# Minibinder variants against an HTH gntR-type domain-containing protein

Target, an HTH gntR-type domain-containing protein: MTLSKFNLPDLGNTPSTSEIITRHLREAIVAGHFAEDEPIRQDDIARQFNVSKIPVREALKRLEAEGLVMFQRNRGAMVTRISEVELAQMFEVRMLLEDKVLRLAIPNMTEDTFARAEAICREFIGEDDVGRWAELNWQLHACLYEPAQRPFLVGLIRSVHDKLERYLRMQMSLSAGKERADHEHREILDACRAGDVERAVKLLDEHIAGVCKTLFEFLPSSH

Starting binder: MTREKKLEMIRYYKRALRRAQRGLAEAQNAGDANSPFGQEMIWINKKMIDFYKFMIDILKKML

The two are predicted to dock like this:
């Protein structure tokens, strides 16, 4: 190894310019420093950090993937616009609709239902791509709801999950988020397998409420 | 969220809670309370009450 003769810097611990910008913008967004209708101007950010626009755009794309920023045509990047009230109302809808659909589903669940749900849980815990975690999470919920034979209701629930996708991706990106979700899903599945409707719905309610609480703790201007 | 926005949301959910509690009382006192429809109305209001109390609690803990 010819390079071992040189005193090489440890680049593995040196954040890239875009990573530094990402962290500072994330902190500013969380602290509420951007108005909801105010664009995040790439030129202004580049000037403030004394860099080109390239690492700024990369940082904004990372923040978009995290659900904190969205791009709008001719307006650039904006802080994600779902208000705290709207977010809470989406969880209210989830609590009502998912409780009802699970109650309808449990009496019709079969061994095939349980086998498919277990397979999805195994795929979820083994999936390393954060971008796939929200879809696998939905697949698990949809698998449990399908026996209700209410495809319109399941479609409405899916539409709420779709609107929350950026936030759910952010929530599951916490260091233990995948393992916690897997544990909670398996508890719900066990209650469903036992035919224990009230326990299954209670566990589902606690799961949804926990996600809601986590998201409110991460909204802008928290500590 | 700012402290002022948290307080605004708490006031909103306190009003929503009062409305849901009134709705529960009305559903429980309705002539059809024991019908399947009446039981659904009772269930809906109870779920709403539980959620609004939950929201008030987490918002207060964040103050």

All structures and outcomes here were computed predictions, not laboratory measurements.

## 1. Met1His + Met62Tyr

In the starting template, binder Met1 lay in a loop against target Glu84 and Phe216, and Met62 on helix 2 also touched Phe216. The variant's predicted grip on the target loosened, and the template stood. His1 moved to target His223, Tyr62 hydrogen-bonded to target Glu217, and binder Lys61 approached target Lys213. Uncovering Phe216 and bringing like charges together may have outweighed the new bond.

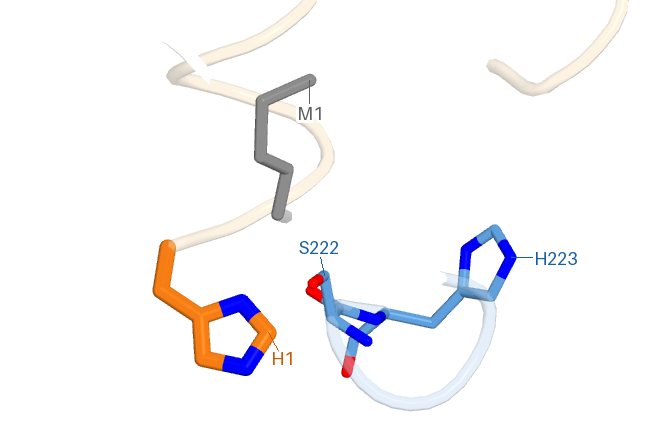
Met1His near target Ser222 and His223, with the old binder laid onto the new pose (old side chain gray, new orange, target residues blue). Each close-up shows one of several predicted models, with close polar atoms joined by dashes; the text goes by what most predictions agree on, which may be fewer bonds.

## 2. Trp43Met + Ile58Leu

On binder helix 2, Trp43 rested on target Asp99 and Lys100, and Ile58 on target Lys213 and Phe216. Compared with the template, the predicted binding outcome was a wash, and the candidate was set aside. Met43 touched target Arg103 instead, while Leu58 preserved the isoleucine's contacts. The mutations may each have mattered little, or their effects may have cancelled.

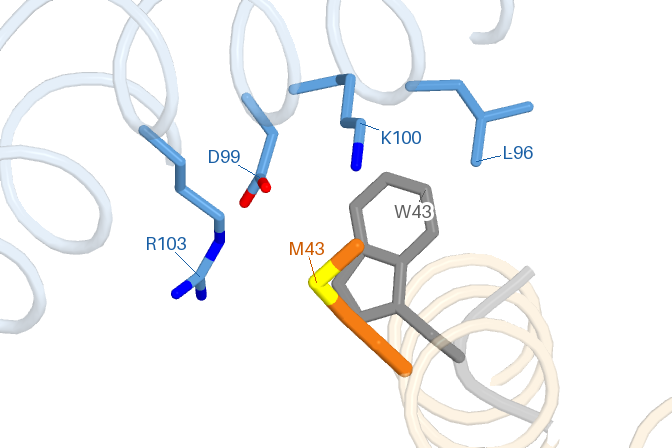
Trp43Met with target Leu96, Asp99, Lys100 and Arg103.

## 3. Leu59Phe

Leu59, late in binder helix 2, had no lasting contact with the target. Leu59Phe left the design a stronger predicted binder and became the template. Phe59 reached target Phe216, binder Tyr12 settled on target Val85, and binder Met55 traded target Ala88 for Cys212. The larger ring probably spanned a gap that leucine could not, giving Phe216 an aromatic partner.

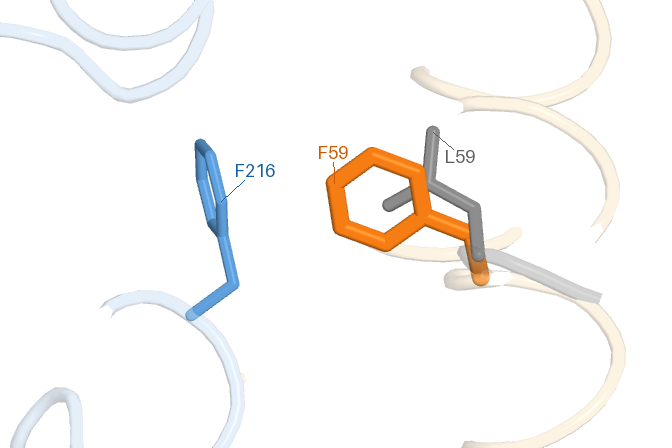
Leu59Phe with target Phe216.

## 4. Phe51Leu + Tyr52Gln

Midway along binder helix 2, Phe51 sat against target Phe91, Glu92 and Met95, while Tyr52 touched and hydrogen-bonded to Glu92. When the pair was modeled, the complex was destabilized, so the template stayed. The binder shifted, with Leu51 on target Met95 and Leu96 and Gln52 only grazing Glu92. Binder Met9 left target Glu84, and Tyr12 left target Val85. Removing neighboring rings together may have unseated both helices.

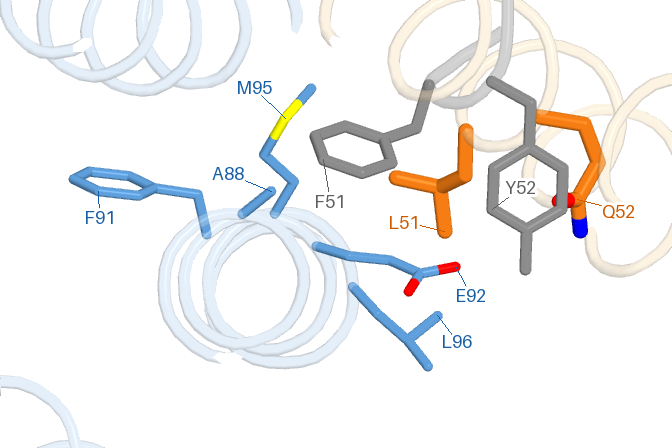
Phe51Leu + Tyr52Gln with target Ala88, Phe91, Glu92, Met95 and Leu96.

## 5. Arg19Gln

Arg19 on binder helix 1 made no persistent target contact. Arg19Gln seemed to leave predicted affinity intact and was not carried forward. Gln19 also stayed clear of the target, although binder Lys5 gained a contact with target Glu84. The position probably lay too far from the interface for its charge to matter.

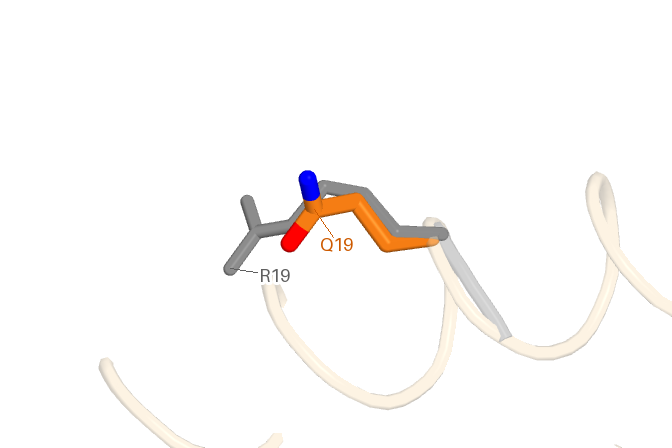
Arg19Gln, with no target residue near enough to draw.

## 6. Met55Tyr

Met55 on binder helix 2 nestled against target Cys212 and Phe216. Predicted binding went down with Met55Tyr, and the template was retained. Tyr55 kept Cys212, touched target Ala209 and hydrogen-bonded to its backbone, but lost Phe216. Binder Phe54 also lost Cys212, and Trp43 lost target Leu96. The rigid ring likely disturbed packing that flexible methionine had accommodated.

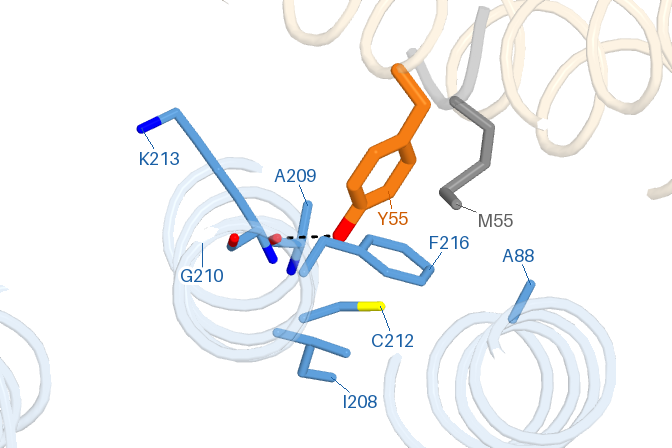
Met55Tyr with target residues including Ala209, Cys212 and Phe216.

## 7. Ile58Trp + Phe59Gln

Binder Ile58 leaned on target Lys213, and Phe59 on target Phe216. This candidate's modeled grip loosened, and it was dropped. Trp58 kept Lys213 and reached target Glu217, but Gln59 scarcely met Phe216. Binder Phe51 and Phe54 lost target Phe91 and Cys212, respectively. Losing the aromatic pairing was a plausible cause, though the bulky tryptophan could have contributed.

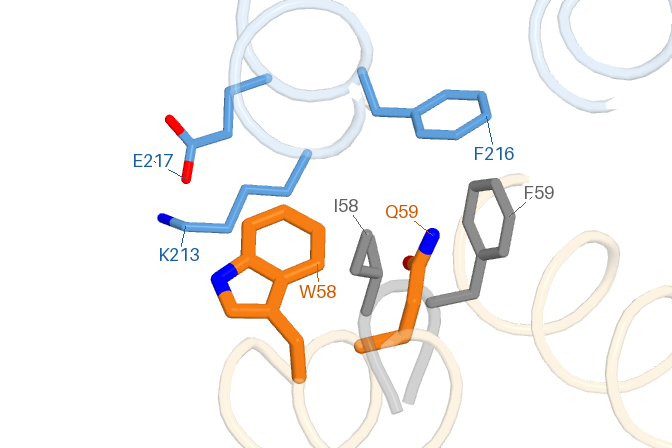
Ile58Trp + Phe59Gln with target Lys213, Phe216 and Glu217.

## 8. Tyr12Ile + Tyr52Gln

Tyr12 on binder helix 1 touched target Val85 and hydrogen-bonded to Gln89, while binder Tyr52 lay against and bonded to target Glu92. The computed binding outcome against the template was a wash, and neither mutation was kept. Ile12 only brushed Val85, but Gln52 maintained the hydrogen bond to Glu92. Neither tyrosine ring appeared essential in this setting.

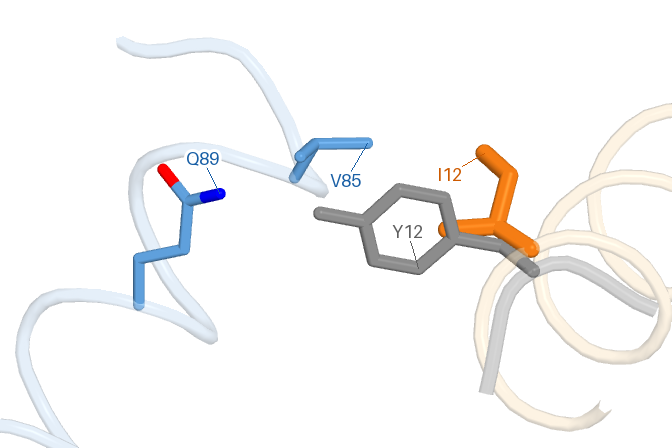
Tyr12Ile with target Val85 and Gln89.

## 9. Trp43Met

In the current template, binder Trp43 covered target Leu96, Asp99 and Lys100. Trp43Met left the design a weaker predicted binder, so tryptophan stayed. Met43 found no stable partner, suggesting that this patch needed the broad indole surface. In candidate 2, the contact with target Arg103, the accompanying Ile58Leu or the different template might have masked that cost.

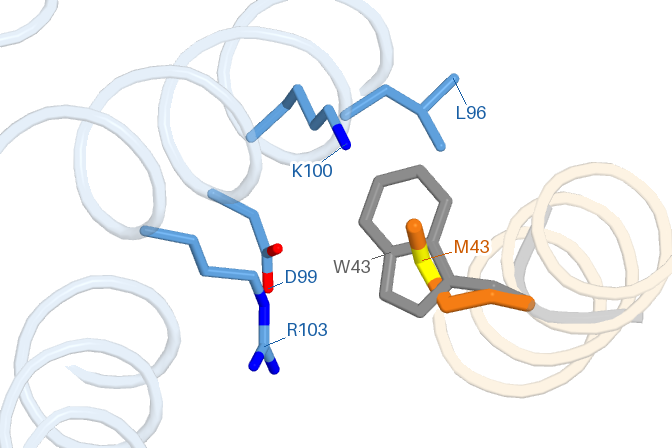
Trp43Met with target Leu96, Asp99, Lys100 and Arg103.

## 10. Lys47Arg

Lys47 on binder helix 2 ran along target Leu96 and Asp99, forming salt bridges with Asp99 and Asp205. When Lys47Arg was modeled, the complex was destabilized, and lysine was retained. Arg47 kept the bridges and Leu96 and added a hydrogen bond to the backbone of target Met95, but no longer lay against Asp99. These contacts did not clearly explain the loss.

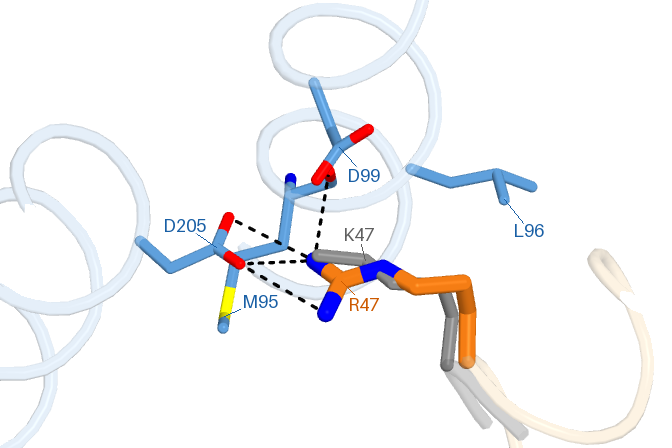
Lys47Arg with target Met95, Leu96, Asp99 and Asp205.

## 11. Met1Arg

Binder Met1 rested against target Glu84. Met1Arg seemed to diminish predicted affinity and was discarded. Despite its opposite charge, Arg1 made no lasting contact with Glu84 or any other target residue. At a mobile chain end, arginine may have favored water over the surface that methionine had covered.

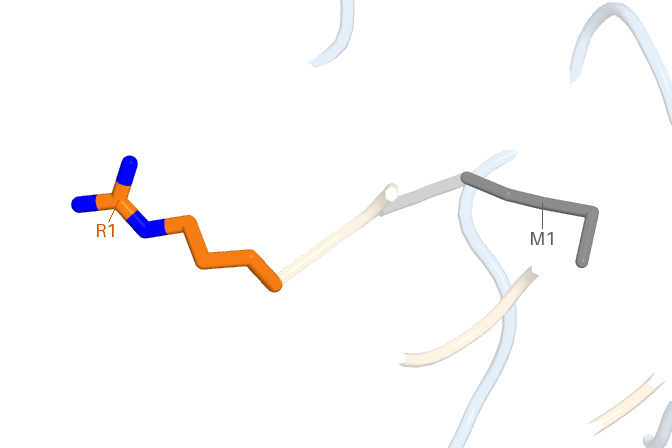
Met1Arg, with the old binder laid onto the new pose and no target residue near enough to draw.

## 12. Phe54Val + Phe59Val

On binder helix 2, Phe54 pressed against target Ala209 and Cys212, and Phe59 against target Phe216. Predicted binding went down sharply, leaving the template unchanged. The candidate could not be placed reliably on the target, so its contacts were unknown. Valine's short reach and poor fit to helices could both have hurt, but the loss could not be assigned to either position.

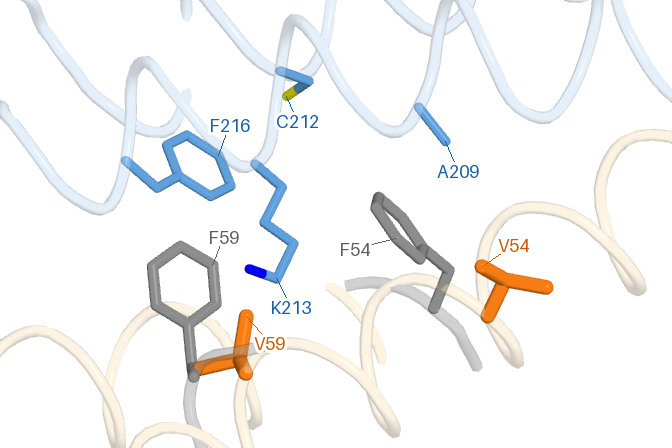
Phe54Val + Phe59Val with target Ala209, Cys212, Lys213 and Phe216.

## 13. Met1Asn

The binder's terminal Met1 still lay on target Glu84. The predicted grip of the Met1Asn variant loosened, and methionine stayed. Asn1 left Glu84 and only skimmed target His223. As with histidine and arginine, a more polar residue apparently could not reproduce methionine's packing.

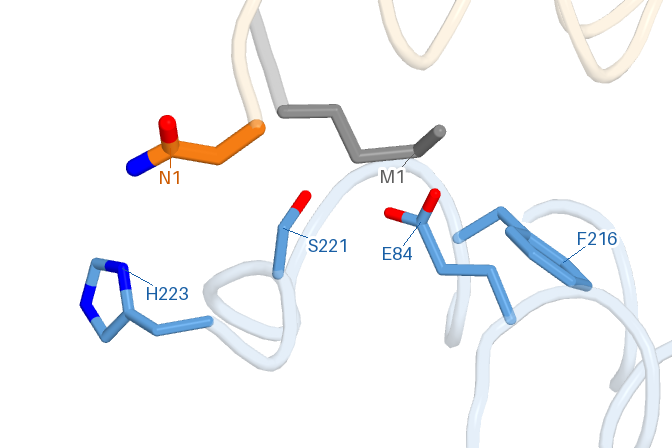
Met1Asn with target Glu84, Phe216, Ser221 and His223.

## 14. Tyr13Ile + Phe59Arg

Tyr13 on binder helix 1 touched target Ala88, and Phe59 touched target Phe216. Relative to the template, the predicted binding outcome was a large loss, and the pair was dropped. Ile13 hardly reached Ala88. Arg59 lay along Phe216, hydrogen-bonded to its backbone and formed a salt bridge with target Glu84, which binder Met1 no longer touched. The polar links probably could not replace the lost packing, though either mutation might have dominated.

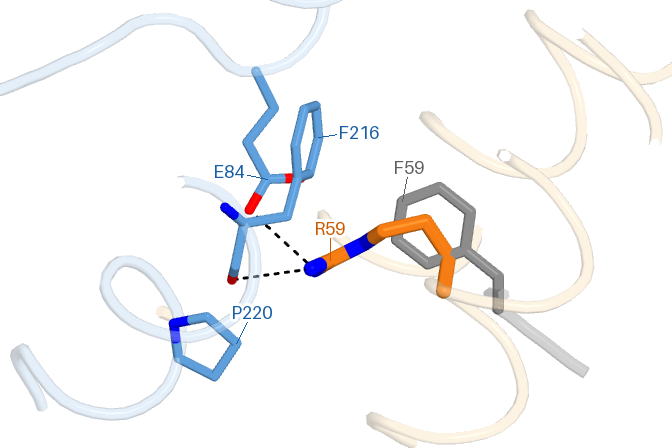
Phe59Arg with target Glu84, Phe216 and Pro220.

## 15. Phe51Ile + Ile58Leu

Binder Phe51 contacted target Phe91, Glu92 and Met95, and Ile58 contacted target Lys213. The pair left the design a stronger predicted binder and entered the template. Ile51 exchanged Phe91 for target Leu96, and Leu58 added target Phe216. Binder Met48 also reached Leu96, and binder Tyr13 took over the hydrogen bond to Glu92 from Tyr52. The nonpolar face may have seated better overall, but neither mutation could be credited alone.

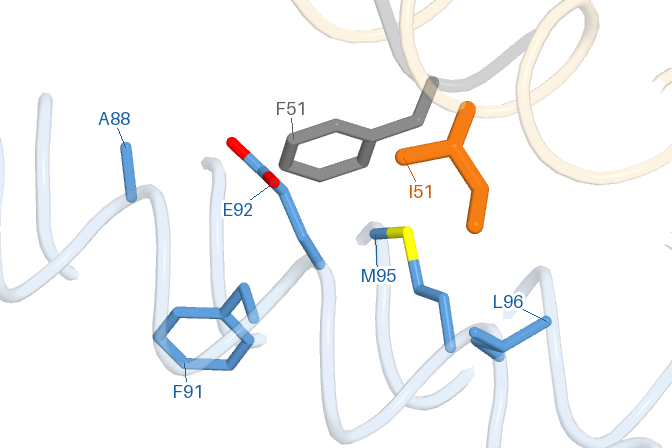
Phe51Ile with target Ala88, Phe91, Glu92, Met95 and Leu96.

## 16. Tyr13His

Binder Tyr13 now lay against target Glu92 and hydrogen-bonded to it. When Tyr13His was modeled, the complex was stabilized, and this candidate became the template. His13 kept the bond without the packing, while binder Tyr52 settled against Glu92 and Met9 regained target Glu84. The smaller ring may have preserved the polar link while giving its neighbors room to approach.

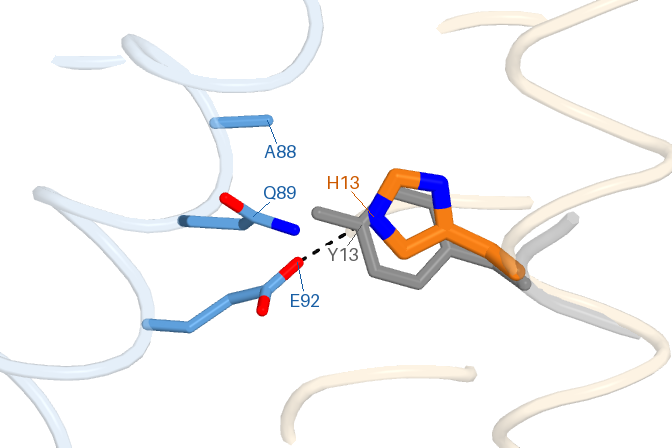
Tyr13His with target Ala88, Gln89 and Glu92.

## 17. Lys5Arg + Ile51Arg

Lys5 on binder helix 1 only grazed target Glu84, whereas Ile51 sat against target Glu92, Met95 and Leu96. The pair seemed to diminish predicted affinity greatly and was not kept. Arg5 formed a salt bridge with Glu84 and bonded to the backbone of target His223, but neared the target's positive Arg81. Arg51 touched target Phe91 and Met95 and bonded to the Ala88 backbone, while binder His13 lost its bond to Glu92. Burying a charge at position 51 was a likely cost, possibly compounded by repulsion at position 5.

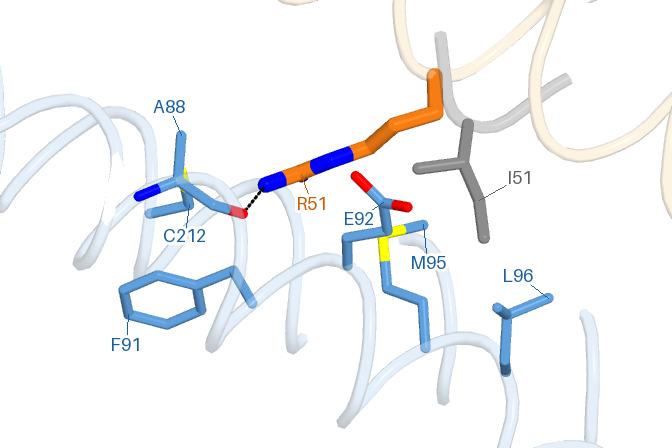
Ile51Arg with target Ala88, Phe91, Glu92, Met95, Leu96 and Cys212.

## 18. His13Lys

Binder His13 hydrogen-bonded to target Glu92. With His13Lys, predicted binding went down steeply, and histidine was retained. Lys13 made a salt bridge with Glu92, yet binder Met1, Met9 and Tyr12 lost their respective contacts with target Phe216, Glu84 and Gln89. Accommodating the long charged side chain may have pulled helix 1 out of position.

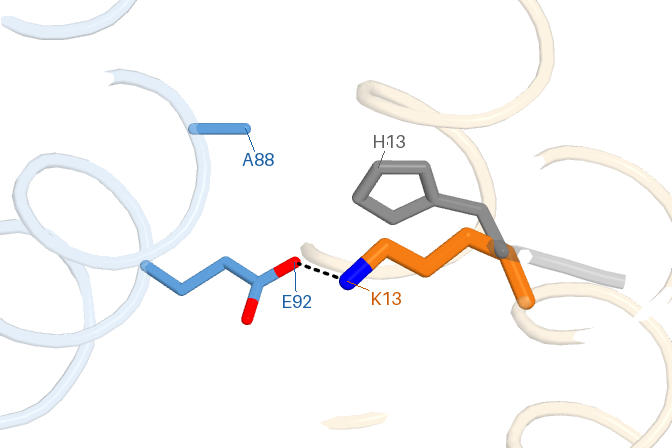
His13Lys with target Ala88 and Glu92.

## The final design and what the predictions favored

The best design was candidate 16, carrying Tyr13His + Phe51Ile + Ile58Leu + Leu59Phe. It ranked far above the start, with a confidently predicted interface.

Final binder: MTREKKLEMIRYHKRALRRAQRGLAEAQNAGDANSPFGQEMIWINKKMIDIYKFMIDLFKKML

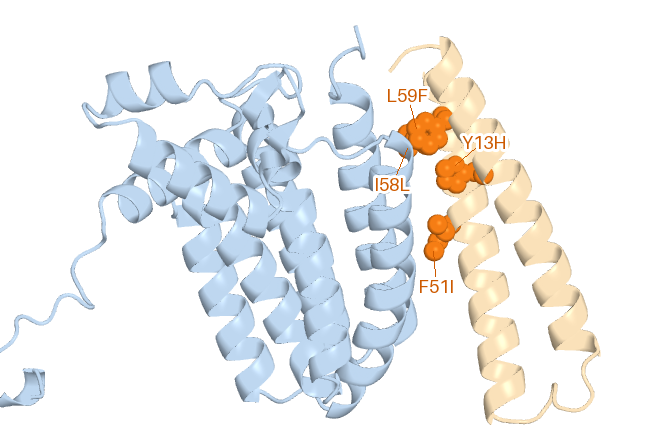
The final complex, with the target pale blue, the binder pale orange and side chains that differ from the start as orange spheres.

The predictions favored a nonpolar face along binder helix 2. Broad Trp43, Met48 and Ile51 covered the target patch around Leu96. Aromatic Phe54 and flexible Met55 met target Cys212, Leu58 lay on target Lys213, and Phe59 and Met62 covered target Phe216. The rings at 43 and 59 and the methionine at 55 each had support from a single mutation.

Around that face, the favored design paired binder Lys47 with target Asp99 and Asp205, and the unvaried Glu40 with target Lys100. It placed a compact hydrogen-bonding histidine at 13 against target Glu92, and methionines at 1 and 9 against target Glu84. Binder position 19 tolerated change, as did 12 and 52 when mutated together.

The predictions disfavored polar residues at binder position 1, lysine at 13, arginine at 47 and tyrosine at 55. Paired mutations also argued against a charge at 51 and against removing the rings at 54 and 59. New hydrogen bonds and salt bridges repeatedly failed to improve predicted binding when they came at the expense of packing.